# Mutational analysis of an antibody Fv against a Bradyrhizobium DUF4375 protein

The starting design was an antibody Fv modelled against a DUF4375 domain-containing protein from Bradyrhizobium, where it sat over a short loop and the flanking helices. All structures and binding outcomes described here were computed, and none was measured.

Target: MTRSPSIVPLVAADQDVYLVLEDFGSRLGRAWCETAEEDTSRATLVRRLIDGQYEHPSRIVAFNTAEGWSRDVTTDIADELRRRFVEIDEVTPALLEFLERAARH

Starting design: VH: QVQLVQSGAEVKKPGASVKVSCKASGYNFTTYIMNWVRQATGQGLEWMGWMLPHLGYTGYAQKFQGRVTMTRNTSISTAYMELSSLRSEDTAVYYCARLPGYSGYRKKKRENVWGQGTTVTVSS VL: QSVLTQPPSVSAAPGQKVTISCSGSSSNIGGSDVYWYQQLPGTAPKLLIYSNDKRMSGIPDRFSGSKSGTSATLGITGLQTGDEADYYCGTNDHEGESLFVFGGGTKLTVL

A model of the two together, with the target as the first chain:
Amino acid sequence: MTRSPSIVPLVAADQDVYLVLEDFGSRLGRAWCETAEEDTSRATLVRRLIDGQYEHPSRIVAFNTAEGWSRDVTTDIADELRRRFVEIDEVTPALLEFLERAARH
Amino acid sequence: QVQLVQSGAEVKKPGASVKVSCKASGYNFTTYIMNWVRQATGQGLEWMGWMLPHLGYTGYAQKFQGRVTMTRNTSISTAYMELSSLRSEDTAVYYCARLPGYSGYRKKKRENVWGQGTTVTVSS
Amino acid sequence: QSVLTQPPSVSAAPGQKVTISCSGSSSNIGGSDVYWYQQLPGTAPKLLIYSNDKRMSGIPDRFSGSKSGTSATLGITGLQTGDEADYYCGTNDHEGESLFVFGGGTKLTVL
Repeated sequence: MTRSPSIVPLVAADQDVYLVLEDFGSRLGRAWCETAEEDTSRATLVRRLIDGQYEHPSRIVAFNTAEGWSRDVTTDIADELRRRFVEIDEVTPALLEFLERAARH
Repeated sequence: QVQLVQSGAEVKKPGASVKVSCKASGYNFTTYIMNWVRQATGQGLEWMGWMLPHLGYTGYAQKFQGRVTMTRNTSISTAYMELSSLRSEDTAVYYCARLPGYSGYRKKKRENVWGQGTTVTVSS
Repeated sequence: QSVLTQPPSVSAAPGQKVTISCSGSSSNIGGSDVYWYQQLPGTAPKLLIYSNDKRMSGIPDRFSGSKSGTSATLGITGLQTGDEADYYCGTNDHEGESLFVFGGGTKLTVL
């Protein structure tokens, strides 16, 4: 009855956790990318997207198990990224693809 | 060699518009944020806004909202800044530039890239 | 008035040291990287220091940057006459009317 390790913090902490869905195409499939607990913040997620740490980011879900909710925040994160462009020299191809997908919502 | 080459000097009357061009070469124009900065004679640098060429997204300083439009033509790697309703205090040198910021390649060597400047004179 | 405050001018003799201050707030210097630009007469600005204290390639080590709290400092040692220029700090501003701001500039004279 043992489930796979959860990407949710083991302590019932009242903090939001962000997951990124990467879409590697029909041949390689899609995967939810795990993050370390200390790296689950919105600010860290945004920085990782800017730095190109995800190859094919497609969707982002935020959740809080202590409060009992989850939601797709892809559009909200895309809006945050656009506000951060003043801090950016180069927007990577992966980030461009993500922004284009988010604009289609 | 990374280069930004701007259009020539302009003389305008109050109330007119000006459109300055900035042609990029030596790098992928579409993926780098382009900034516009101006400098009145004997004054400091003033940031005006940014534009992402690939998607045409922009962000303007509030002072210029409603008067500035930043655009591009990606087929000729050229950015544009248009400033409308010109006043005498808009007399300045206008620069396009890549400003320092985050990159997808964190080890990538930073480049110091500014256009040569375009003098715009607004006088009656 | 500039959001980032710099002294209007500084001067020193060749071979001496100067520092140029840049004072801001928690919404800019306090939360964002600081950049330093040199503008020689008649030229476009040139980036000297990025990320608070890192020199651009080709910039001699007599130029240095630092940041503490809501203030940043450019240090120049071994002054040369070729260092006469205007110097600007710049940073992102998360709460002001501009998304990026420059300091008012400091004119360095080498006497």

Binder residues carry the prefix H: (heavy chain) or L: (light chain), and target residues have none. Numbering is sequential along each chain.

The backbones of H:T31, H:I33 and H:Y102 formed hydrogen bonds with the target backbone between E87 and V91. H:R98 and H:K108 made salt bridges with the loop's D89 and E90. On one helix, H:I33, H:W47, H:W50 and H:L52 covered the hydrophobic pair F85 and V86, while H:H54 and H:L55 met L96 and E100 on another. The light chain reached V86 and E87.

Round 1. H:G104P and L:N92S together raised predicted affinity and became the running best. In CDR-H3, proline rested against D51 and T92, which glycine had only grazed, and it may also have stiffened the loop. In CDR-L3, serine kept the contact with E87 and added a hydrogen bond to it. Either mutation could have produced the gain.

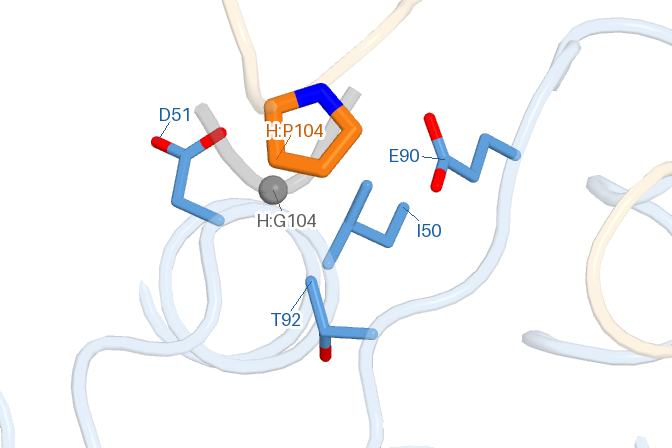
H:G104P near I50, D51, E90 and T92, with the old side chain gray, the new one orange and target residues blue. Dashes in these pictures mark polar contacts in a single prediction; some don't hold up in repeat predictions, and the text doesn't count them.

Round 2. The predicted effect of H:L55K, in CDR-H2, was negative, and leucine was retained. Leucine had lain against L96, L99 and E100, whereas lysine kept only E100, with which it formed a salt bridge. The charge pair apparently did not repay the loss of hydrophobic contact with the target's leucines.

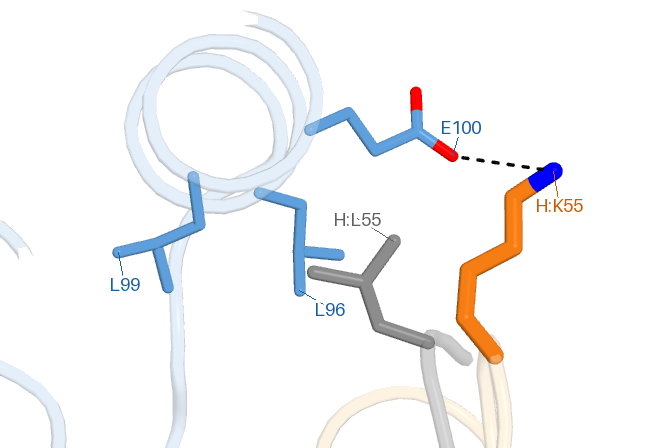
H:L55K beside L96, L99 and E100.

Round 3. With H:P100V, predicted affinity rose, and the mutation was carried forward. The CDR-H3 proline had made no lasting target contact, but valine reached E87 and I88, and nearby H:Y102 also gained contact with I88. The benefit may have come from the added contact or from freeing the backbone of proline's constraint.

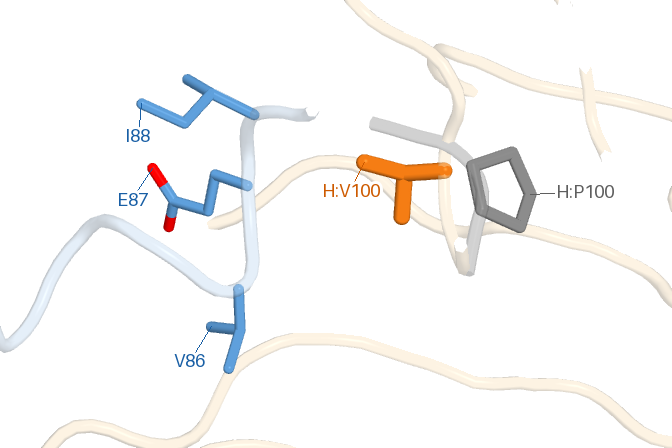
H:P100V with V86, E87 and I88.

Round 4. Combining H:N35F, H:L52W and H:P104N had a strongly negative predicted effect, and all were discarded. Beforehand, H:N35 had lain at the edge of V86, H:L52 against F85 and L96, and H:P104 against D51, E90 and T92. The variant could not be placed reliably on the target. Crowding by the larger aromatic side chains was plausible, but no single mutation could be blamed.

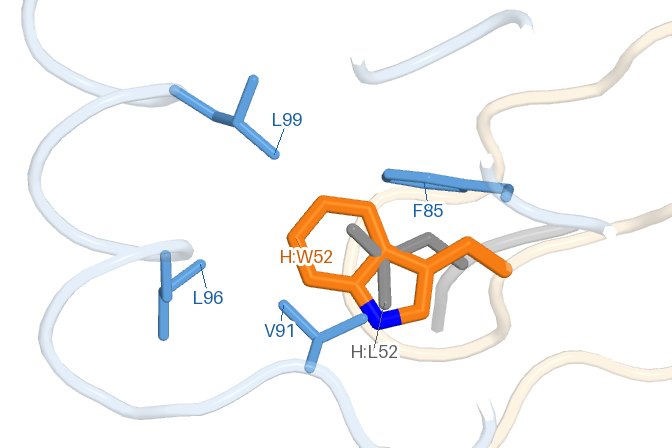
H:L52W among F85, V91, L96 and L99.

Round 5. L:S98P left predicted affinity essentially unchanged and was not adopted. Neither serine nor proline made a persistent target contact from this CDR-L3 position. A hydrogen bond from L:H94 to E87 appeared, while one from H:Y57 to the backbone of target L99 disappeared.

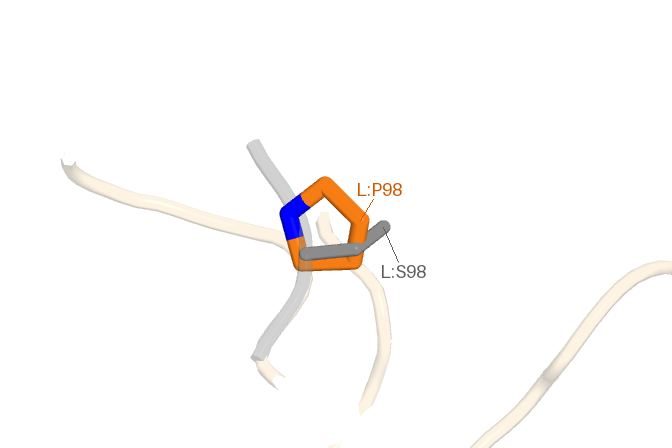
L:S98P, with no target residue near enough to be drawn.

Round 6. The CDR-H3 pair H:L99M and H:G101L was neutral in the prediction, so the running best stood. Methionine, like the leucine it replaced, did not engage the target, and H:L101 only brushed D89, as glycine had. The added bulk found no surface to cover in this variant.

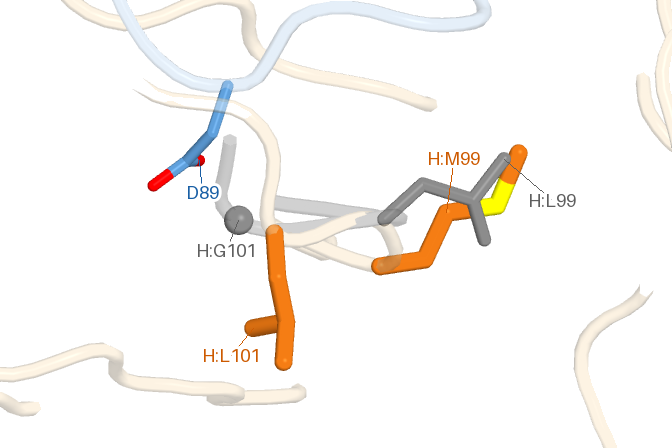
H:G101L and H:L99M near D89.

Round 7. Predicted affinity rose when H:G101L, L:S92I and L:S98P were combined, giving a new running best. H:L101 now lay against E87 and I88 and made a backbone hydrogen bond to D89. L:I92 gave up serine's hydrogen bond but covered V86 as well as E87, while L:P98 only skimmed R83 and V86. L:S92I was the one mutation absent from rounds 5 and 6, but H:L101 also sat differently here, so the gain may have depended on the combination.

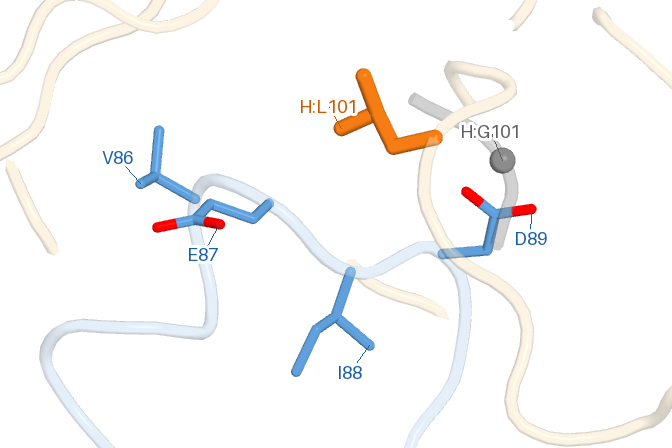
H:G101L alongside V86, E87, I88 and D89.

Round 8. H:T31Y, H:L99H and L:L99E made no appreciable difference to predicted affinity and were set aside. In CDR-H1, tyrosine preserved the backbone hydrogen bond with V91 and extended to P93 and L96. H:H99 and L:E99 remained marginal to D89 and V86, respectively. The extra aromatic contact either added little or was offset by the other mutations.

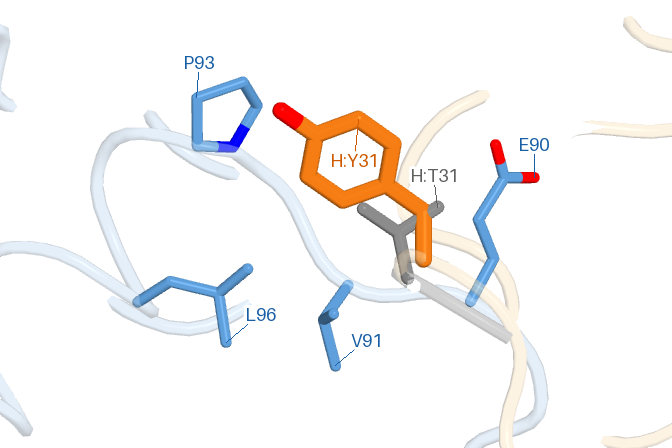
H:T31Y with E90, V91, P93 and L96.

Round 9. After H:Y57W and L:P98F, predicted affinity held level, and neither was kept. In CDR-H2, tryptophan retained tyrosine's contacts with R82 and L99 and added F85, while L:F98 reached R83 and R84. Losses elsewhere, including H:L52 with V91 and H:L55 with target L99, may have cancelled these additions.

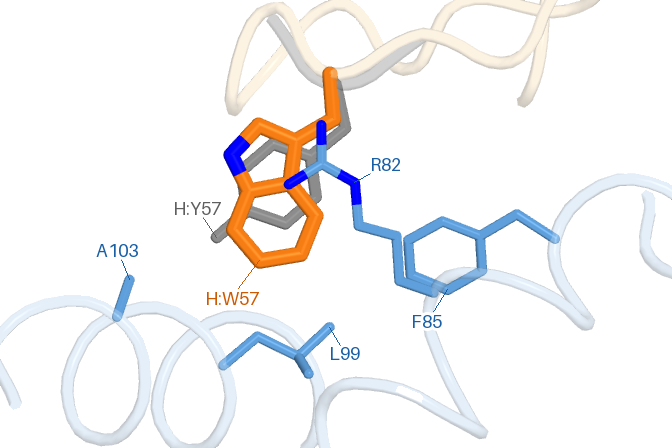
H:Y57W near R82, F85, L99 and A103.

Round 10. The predicted effect of H:V100G with H:R106F was neutral, leaving the running best in place. By this stage valine only grazed D89, so glycine had little contact to lose, and neither H:R106 nor H:F106 engaged the target. This suggested that round 3 may have owed more to removing proline than to valine itself.

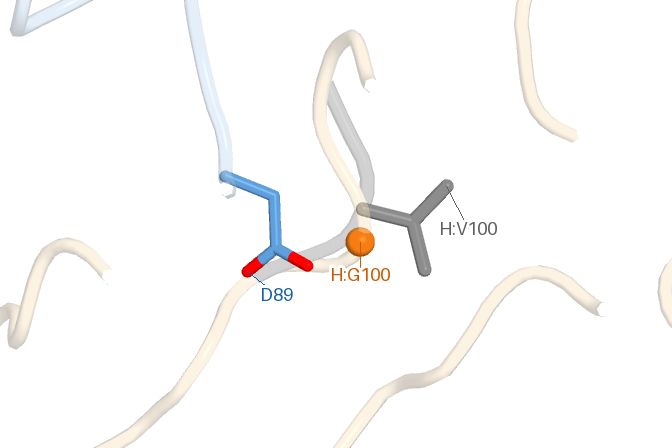
H:V100G beside D89.

Round 11. Predicted affinity fell with H:L99N, which was rejected. Both leucine and asparagine were only marginally in contact with D89, so the position's own contacts did not explain the result. The effect may have been indirect, since H:L101 lost its backbone hydrogen bond to D89 and H:Y102 lost contact with I50.

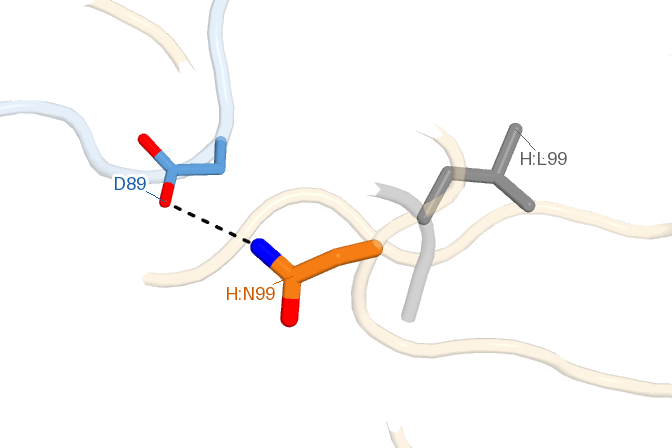
H:L99N beside D89.

Round 12. H:T31M and L:I92R produced no net change in predicted affinity and were not carried forward. Methionine kept the backbone hydrogen bond with V91 and spread over V91, T92, P93 and L96. Arginine preserved isoleucine's contacts with V86 and E87 and formed a salt bridge with E87. It also lay close to R84, where repulsion may have offset the gains.

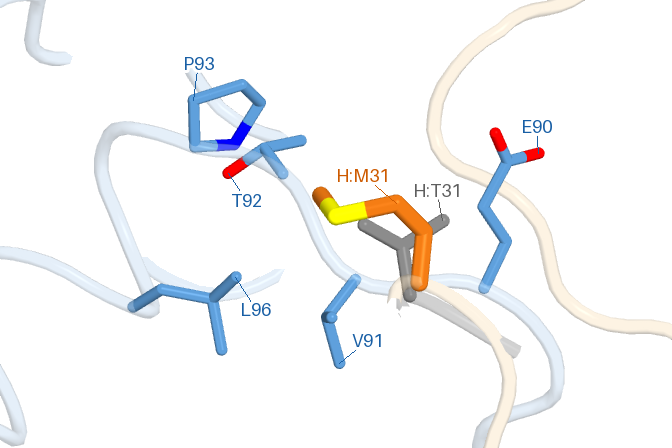
H:T31M with E90, V91, T92, P93 and L96.

Round 13. H:H54Y, together with the reversions H:L101G and L:P98S, lowered predicted affinity, and the running best stood. Tyrosine stayed against L96 but lacked histidine's hydrogen bond to E100. Glycine gave up the contacts with E87 and I88 and the backbone hydrogen bond to D89, and serine lost proline's faint contact with R83 and V86. The heavy-chain losses seemed the likelier causes, though neither was isolated.

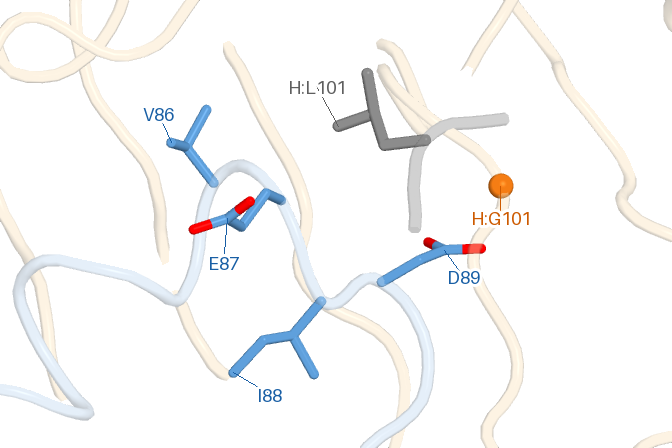
H:L101G alongside V86, E87, I88 and D89.

Round 14. H:L101M was predicted to bind about as well as the running best, and leucine stayed. Methionine reproduced the contacts with E87 and I88 and the backbone hydrogen bond to D89, and it also lay against D89. The position appeared to accept either of these similarly sized hydrophobic side chains.

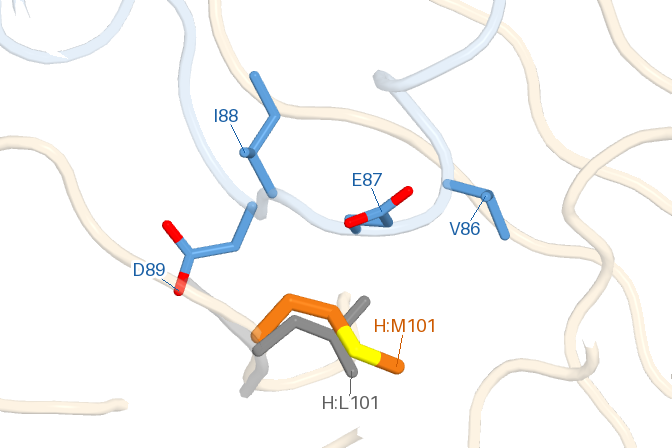
H:L101M alongside V86, E87, I88 and D89.

Round 15. For H:Y102L, H:P104D and H:R106H, the predicted effect was negative, and none was retained. Tyrosine had contacted I50, D51 and I88, with a hydrogen bond to D51 and backbone hydrogen bonds to E87 and D89. Leucine kept only the I88 contact. Aspartate lost proline's hold on D51, E90 and T92, plausibly because this acidic surface repelled it, and histidine merely brushed D51. The separate costs could not be resolved.

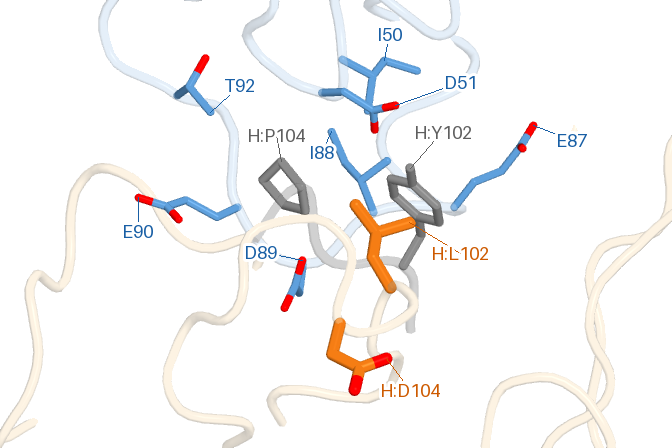
H:Y102L and H:P104D with I50, D51, E87, I88, D89, E90 and T92.

Round 16. Predicted affinity stayed about the same with H:Y57V and H:L99K, so they were left out. Valine contacted F85 in place of tyrosine's R82 and L99, suggesting that an aromatic ring was not essential there. Lysine, like leucine, remained at the fringe of D89 and formed no salt bridge despite its complementary charge.

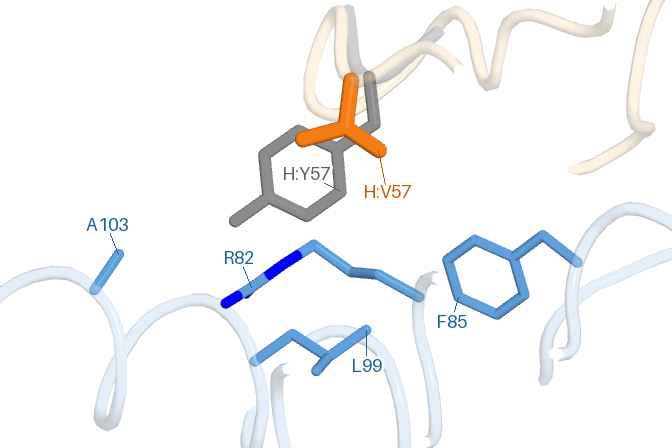
H:Y57V near R82, F85, L99 and A103.

Round 17. With H:I33E and H:W50Y, predicted affinity fell sharply, and both were dropped. Isoleucine had contacted F85, I88 and D89 and paired with the D89 backbone, while tryptophan had covered F85 and V86. No dependable binding geometry emerged for the variant. A negative charge between hydrophobic residues and D89 was probably unfavorable, and the smaller ring may have added to the loss.

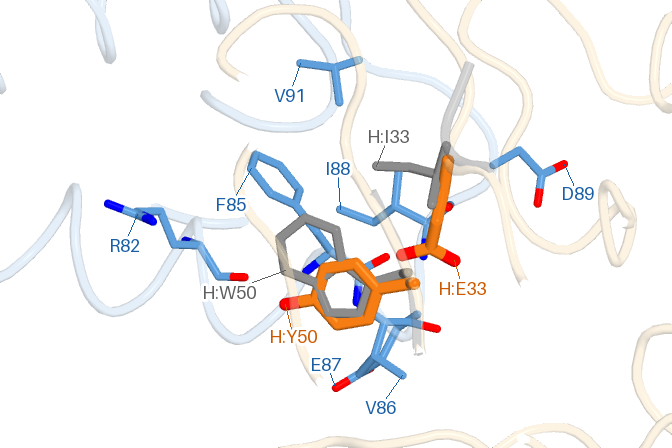
H:I33E and H:W50Y, overlaid on the running best's pose, with R82, F85, V86, E87, I88, D89 and V91.

Round 18. H:W50Q, H:P104V and H:Y105F had a large negative predicted effect, and the running best was unchanged. Glutamine kept F85 but lost V86, and valine kept D51 and T92 but lost E90. Phenylalanine retained tyrosine's contacts with E90 and T92 and added P93. Elsewhere, H:L101 no longer lay against E87 and I88. Together with round 17, this pointed to a need for H:W50, although it was never mutated alone.

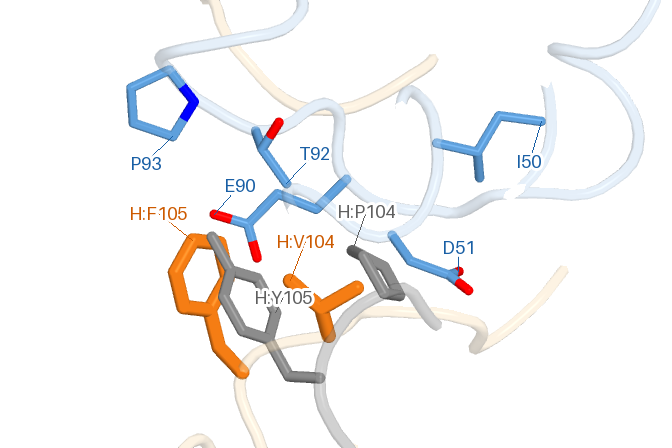
H:P104V and H:Y105F with I50, D51, E90, T92 and P93.

The best design overall came from round 7 and differed from the start by H:P100V, H:G101L, H:G104P, L:N92I and L:S98P. Its predicted affinity was far higher than that of the starting design, and its interface was modelled with confidence.

Final design: VH: QVQLVQSGAEVKKPGASVKVSCKASGYNFTTYIMNWVRQATGQGLEWMGWMLPHLGYTGYAQKFQGRVTMTRNTSISTAYMELSSLRSEDTAVYYCARLVLYSPYRKKKRENVWGQGTTVTVSS VL: QSVLTQPPSVSAAPGQKVTISCSGSSSNIGGSDVYWYQQLPGTAPKLLIYSNDKRMSGIPDRFSGSKSGTSATLGITGLQTGDEADYYCGTIDHEGEPLFVFGGGTKLTVL

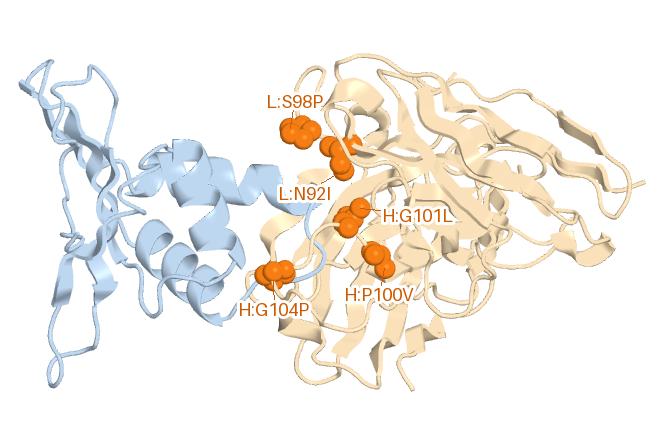
The final complex, with the target pale blue, the binder pale orange and side chains that differ from the start as orange spheres.

The predictions favored hydrophobic cover for the target's helices: H:I33, H:W47, H:W50 and H:L52 around F85 and V86, L:I92 across V86 and E87, and H:L55 on L96 and L99, beside the hydrogen bond from H:H54 to E100. Along the acidic loop, they favored backbone hydrogen bonds from H:T31, H:I33 and H:Y102, with leucine or methionine at H:101. The best design also placed the H:Y102 ring against I50 and D51, set H:P104 against D51, E90 and T92, and paired the basic H:K108 and H:R110 with E90 and D89.

The predictions argued against lysine at H:55 and asparagine at H:99, each tested alone. Less directly, combined mutations argued against acidic residues at H:33 or H:104, added bulk at H:35 and H:52, and replacement of H:W50, H:Y102 or H:P104. Positions H:31 and H:57 tolerated varied side chains, but variants that enlarged their contacts brought no predicted gain.